How does a small protein hold on to a surface that is mostly polar and rich in carboxylates? Water already solvates such groups well, so a binder has to replace what it displaces, and exposed hydrophobic side chains are scarce. Our target, a Clostridium homolog of the osmotically induced E. coli protein OsmY, poses this problem.

Target sequence: MAFSDSSIQSSIKSYIHDSMNDTADDINVSTHDGCVLLSGCVNVLAEKIKAEEISKKVEGVKKVENDITISMDGSSSDKQLTDLLNDNLRNCSRHESFVGVTGKVNGGSALLLGEVDSQDDKESAVREATKTFGITNVVDTIKVR

Starting binder, 63 residues: GFRRYISNAEAEEYMRMARRELRRRGVPKSEVRRRARRLIMQIIMGGRISEREFLRAVERAAR

Computed backbone of the complex, before any changes:
Amino acid sequence: MAFSDSSIQSSIKSYIHDSMNDTADDINVSTHDGCVLLSGCVNVLAEKIKAEEISKKVEGVKKVENDITISMDGSSSDKQLTDLLNDNLRNCSRHESFVGVTGKVNGGSALLLGEVDSQDDKESAVREATKTFGITNVVDTIKVR
Amino acid sequence: GFRRYISNAEAEEYMRMARRELRRRGVPKSEVRRRARRLIMQIIMGGRISEREFLRAVERAAR
């Protein structure tokens, strides 16, 4: 049976609400011919990514276009955001897995450099970067040893 | 680099608390994220604050 755009849209909205609580209020969902458009404004890159991941898992979805924007207030410099990013990598619960990783922020884009012992460590470092306020994009150049 | 800033986990917790407190004070849903984010960025850059200081900052953000 074909899934209607209405049923797809309702399912996505429901899953986003259940998984993301208050952030769901900031996200708009529209669906046409199984193509989902996400829009709105969220606080961190991790929220934009999570909304897309949820949407892709809904039955009947053919494609997800993610136009969600990430809030930038403009008061923080690249140096401040670089320091914040590196502090988060050094002081999160998995900090020992990331000892070989360094970040640098330019214009909200976080470049991650270095080496880790596993793909899981790499993905965890990227995930930590996406939760950092002020980061709108992550360029992952971390190598797995 | 030890604990110069609040952690991402702490920022998420502060964000959740700020959203809740702003809504309780009548801030419209359309404004809550923006006002909470502005407050949380001040905490991130300025360091940990007491619960009393946090609630006073929320009151200012709600006006």

All structures and binding effects here are predicted by computation, not measured in a laboratory. The binder meets the target with an N-terminal loop and two helices. Each round alters the current lead, the best binder so far, which at first is the starting design.

## Round 1: R37E

The R37E variant should bind less tightly than the current lead. In helix 2, R37 forms a salt bridge with target D73, hydrogen-bonds to the S71 backbone and rests against N43 and F133. Glutamate keeps contact only with S71. A negative charge probably suits the neighborhood of D73 poorly.

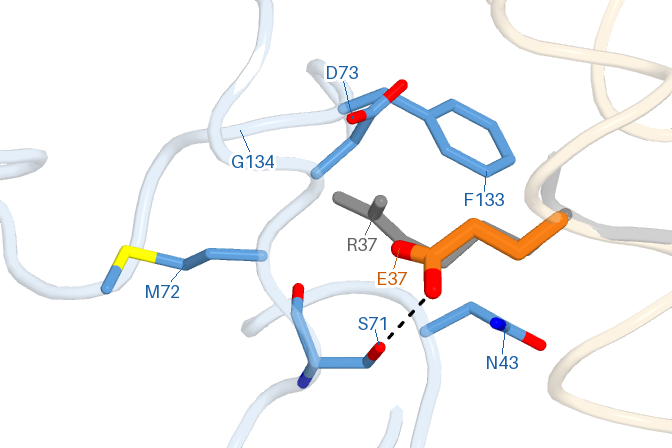
R37E near target N43, S71, D73 and F133, with the old side chain gray, the new one orange and target residues blue. Here and below, any dashes link polar atoms that lie close in one sampled model; only those that persist from model to model count as bonds in the text.

## Round 2: M45R

M45R lowers predicted binding. M45, in helix 2, only grazes target S76, Q80, L81 and L84. Arginine hydrogen-bonds to S76 and the backbone of G74 and S75, but leaves the leucines, and binder R37 loses its salt bridge. New hydrogen bonds need not pay for what they displace.

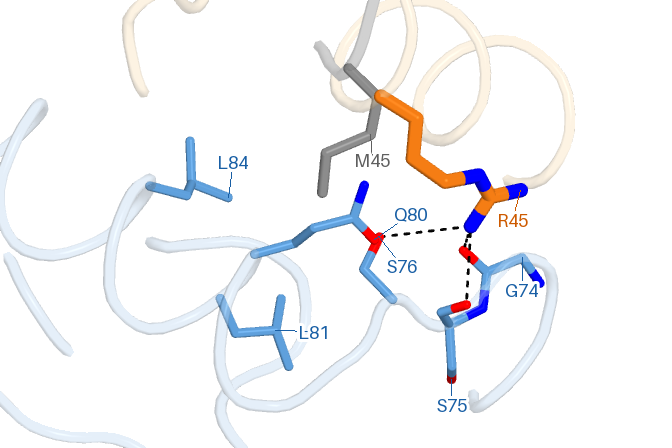
M45R beside target G74, S75, S76 and L84.

## Round 3: Y5H/A9E/M45F

The computed effect of Y5H/A9E/M45F is favorable, and this variant becomes the current lead. In the loop, H5 keeps tyrosine's packing against target D83, L84 and D87 and adds hydrogen bonds to D87. E9, in helix 1, just brushes target S93, while F45 settles against S76, Q80 and L84. We cannot assign the gain to any one substitution.

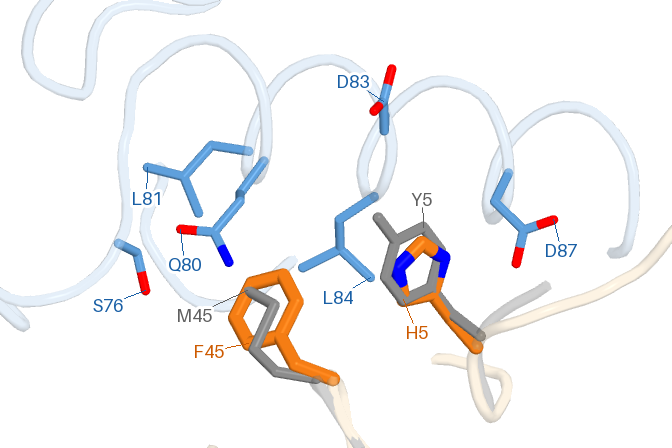
Y5H and M45F with target S76, Q80, D83, L84 and D87.

## Round 4: I6V/N8F/R33T

Following I6V/N8F/R33T, the binder is expected to hold far less tightly. Loop position 6 hardly reaches the target with either residue. In helix 1, N8 hydrogen-bonds to target N88, E128 and T132, which a phenyl ring cannot do. In helix 2, threonine gives up R33's hydrogen bonds to target C41, N43 and S71. The pose shifts, and either loss could be responsible.

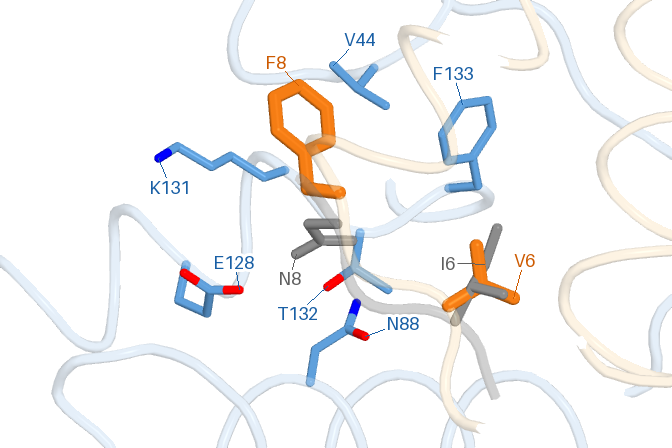
N8F and I6V with target V44, N88, E128, K131 and T132.

## Round 5: N8P

With N8P in place, modelled binding is much weaker. Proline still lies against target N88 and K131 but makes none of asparagine's hydrogen bonds. This single substitution suggests that those bonds matter, although proline may also disturb the backbone.

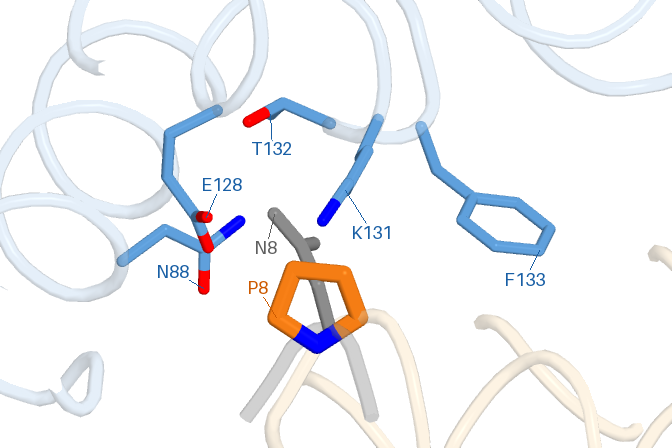
N8P facing target N88, E128, K131 and T132.

## Round 6: H5Y/N8T/R19S

H5Y/N8T/R19S should bind less tightly than the current lead. Y5 retains the packing but drops the side-chain hydrogen bond to target D87. T8 hydrogen-bonds only to target E128. In helix 1, S19 loses arginine's contact with target D22 and its salt bridge to D26. The individual effects cannot be separated here.

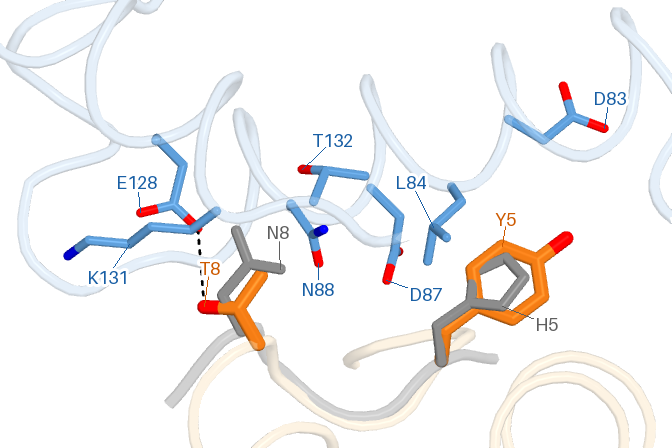
N8T and H5Y with target D83, L84, D87, N88 and E128.

## Round 7: E9Y/R19M/R33N

E9Y/R19M/R33N sends predicted binding sharply down. The model finds no reliable placement for this binder, so we have no new contacts to read. Both replaced arginines lie against target D26 in the current lead, and removing them together is a plausible cause.

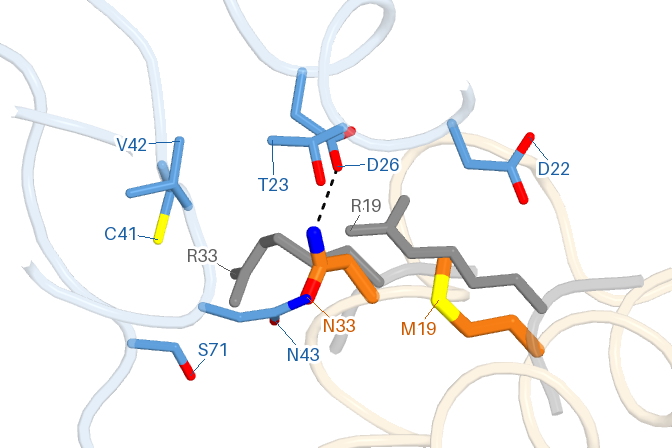
R33N and R19M with target D22, D26, C41 and N43.

## Round 8: R37D

The computed effect of R37D is strongly unfavorable. Arginine's packing against target N43, S71 and F133 disappears, leaving a hydrogen bond to S71. Like glutamate, aspartate brings an acid near target D73, and it probably has too little reach to replace the lost packing.

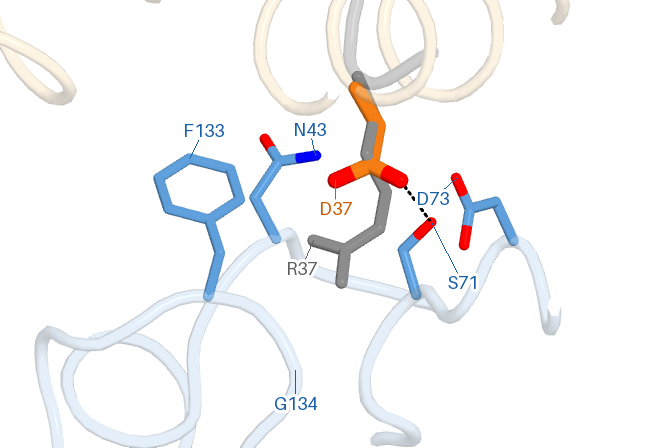
R37D near target N43, S71, D73 and F133.

## Round 9: F45T

Following F45T, the binder is predicted to hold less tightly. The ring spans target S76, Q80 and L84, whereas threonine reaches only Q80. This patch appears to reward a large nonpolar side chain.

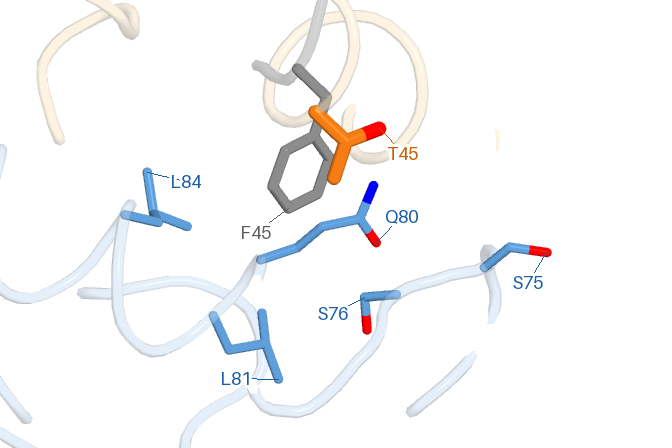
F45T beside target S76, Q80 and L84.

## Round 10: E9M

With E9M in place, modelled binding is about the same, and the current lead keeps E9. Glutamate only skims target S93, and methionine finds no lasting partner, so position 9 seems peripheral. Binder R3 and R4 gain hydrogen bonds without evident benefit.

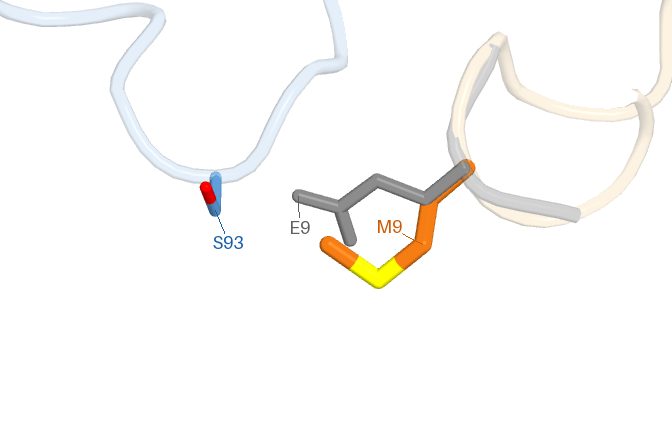
E9M near target S93.

## Round 11: H5Y

The H5Y variant should bind more tightly, and it becomes the current lead. Restored tyrosine keeps the packing on target D83, L84 and D87 and the backbone bond to D87, without histidine's side-chain bond. Binder R3 gains hydrogen bonds to target N88 and N91, and R4 to D87, but these also appear with E9M, so they cannot fully explain the result. The larger ring may simply cover the surface better.

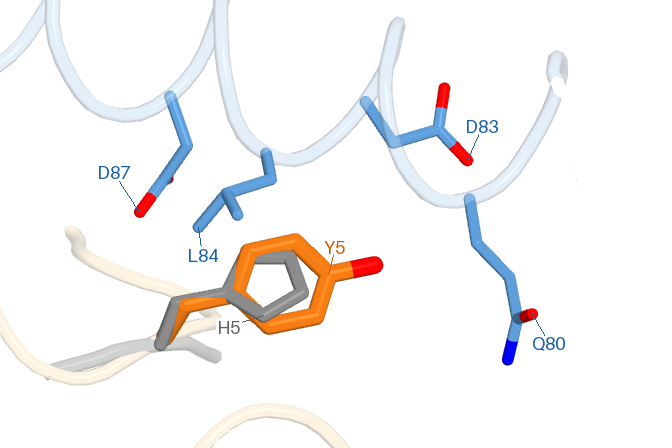
H5Y against target D83, L84 and D87.

## Round 12: F45R

F45R reduces predicted binding greatly. Phenylalanine now rests on target Q80, L81 and L84, while arginine merely grazes S76. The binder's loop also loses its backbone bonds to target D87. Even on an acidic target, a cation seems a poor match for leucines.

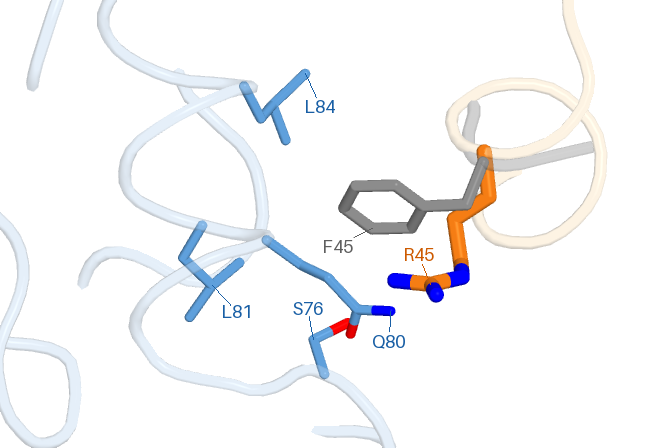
F45R with target S76, Q80, L81 and L84.

## Round 13: R3E/R19L/R33K

The computed effect of R3E/R19L/R33K is very unfavorable. E3 abandons the loop's salt bridge to target D87 and its bonds to N88 and N91. L19 loses the salt bridge to target D26. K33 pairs with D26 and keeps the bond to the C41 backbone, but lets go of target V42, N43 and S71. Any of these could contribute.

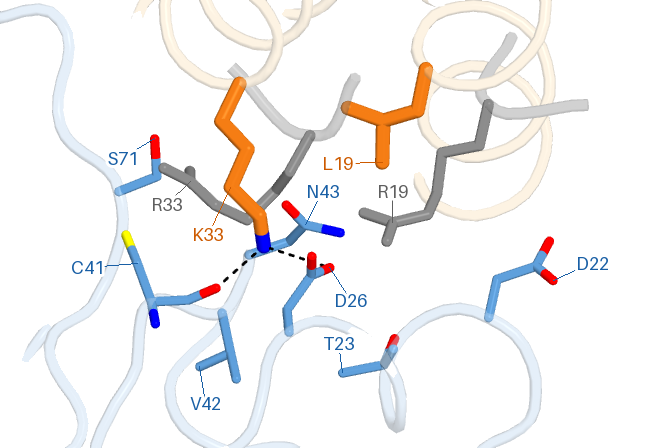
R33K and R19L with target D22, D26, C41 and S71.

## Round 14: R33Y

Following R33Y, the binder is expected to hold far less tightly. Tyrosine packs along target C41, V42, N43 and S71 and makes hydrogen bonds of its own. However, it loses arginine's contact with D26 and bonds to C41 and S71, and binder N8 loses bonds too. Since lysine also features in a weaker variant, the guanidinium's shape may matter along with its charge.

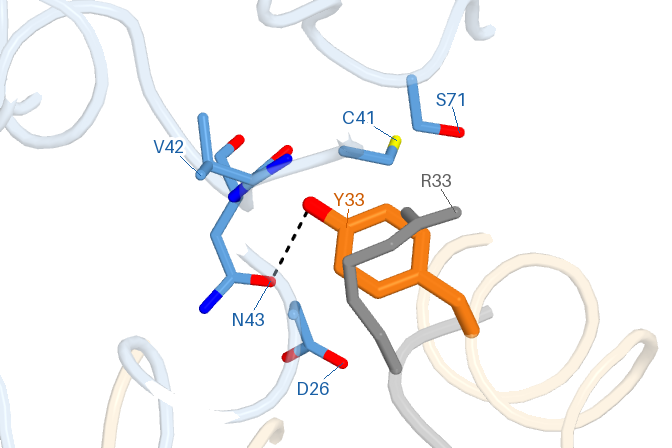
R33Y along target D26, C41, V42, N43 and S71.

## Round 15: A11Q

With A11Q in place, modelled binding is weaker. In helix 1, alanine's methyl group sits against target F133. Glutamine only brushes F133 and L84, and binder N8 loses its bond to target T132. A longer, polar side chain probably fits this spot badly.

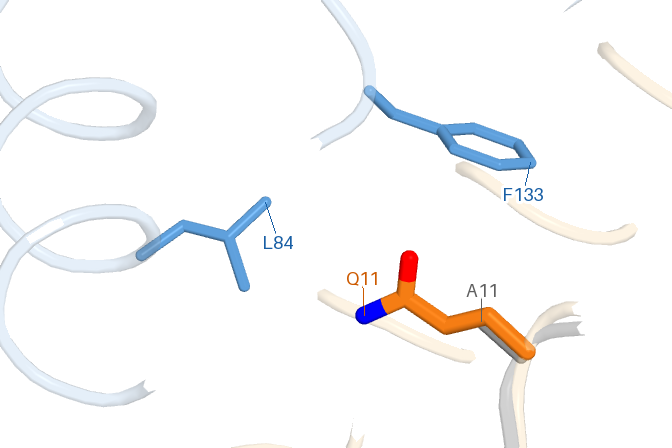
A11Q beside target L84 and F133.

## Round 16: M15I/M41R/I43V

M15I/M41R/I43V should bind much less tightly. In helix 1, I15 keeps methionine's contact with target N43, and binder position 43, in helix 2, stays off the interface. Nearby, R41 gains a salt bridge to target D73 but gives up methionine's packing on F133. That trade is a likely cost, though it is not isolated, and binder R33 also loses contacts.

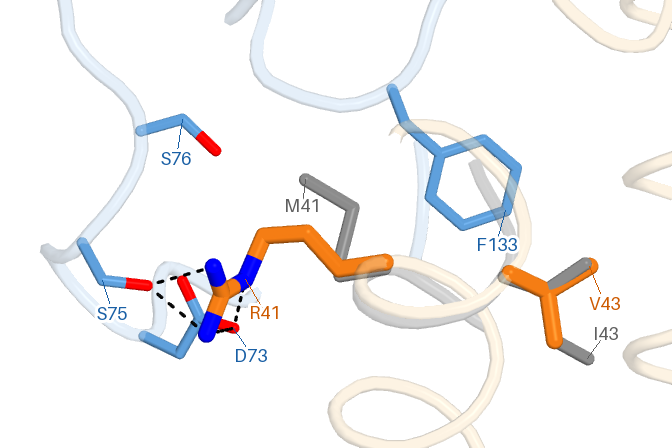
M41R and I43V with target D73 and F133.

## Round 17: I40V

I40V raises predicted binding and becomes the current lead. Both residues, in helix 2, pack against target F133. With valine, binder R37 gains a hydrogen bond to target N43, and F45 regains target S76. Removing one carbon may let the helix seat better, but the contacts do not settle this.

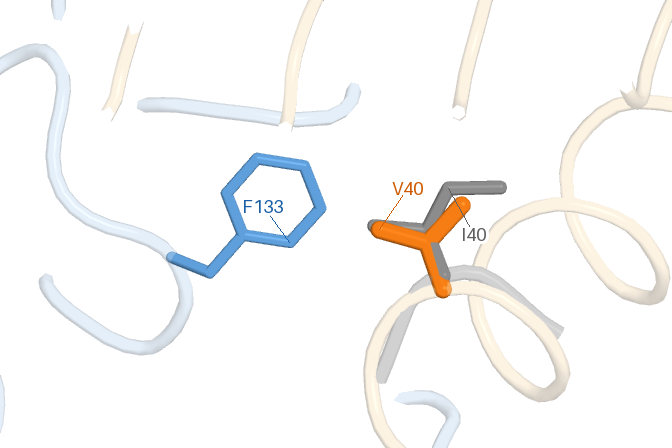
I40V against target F133.

## What the target asks for

The best design overall carries A9E/I40V/M45F and is predicted to bind far better than the starting binder.

Final sequence: GFRRYISNEEAEEYMRMARRELRRRGVPKSEVRRRARRLVMQIIFGGRISEREFLRAVERAAR

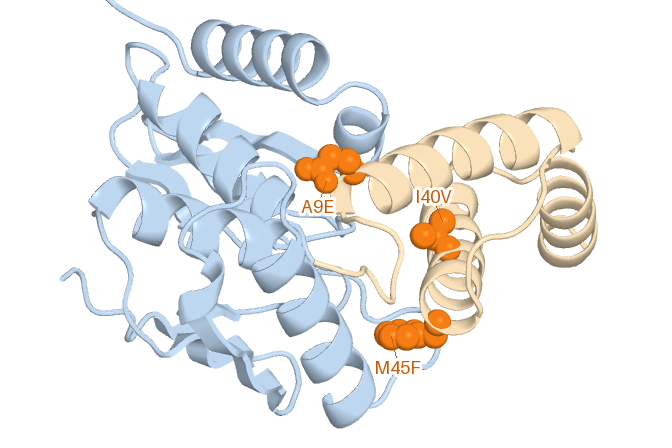
The final complex, with the target pale blue, the binder pale orange and side chains that differ from the start as orange spheres.

The predictions favor nonpolar cover for target F133, L81 and L84. Binder A11, V40, M41 and I44 surround F133, with small side chains preferred at 11 and 40, although I44 is untested. Phenylalanine at 45 covers the leucines, and tyrosine at 5 lies across target D83, L84 and D87.

Around this core, they favor N8 for its hydrogen bonds to target N88, E128 and T132, and arginines at 33 and 37 for the stretches around target C41 and D73. Binder R3 and R19 pair with target D87 and D26, but the evidence for them comes only from combined substitutions. Position 9 appears tolerant.

The predictions disfavor acids at 37, tyrosine at 33, proline at 8, glutamine at 11, and arginine or threonine at 45. Positive charge appears useful near a carboxylate, provided it does not displace hydrophobic packing.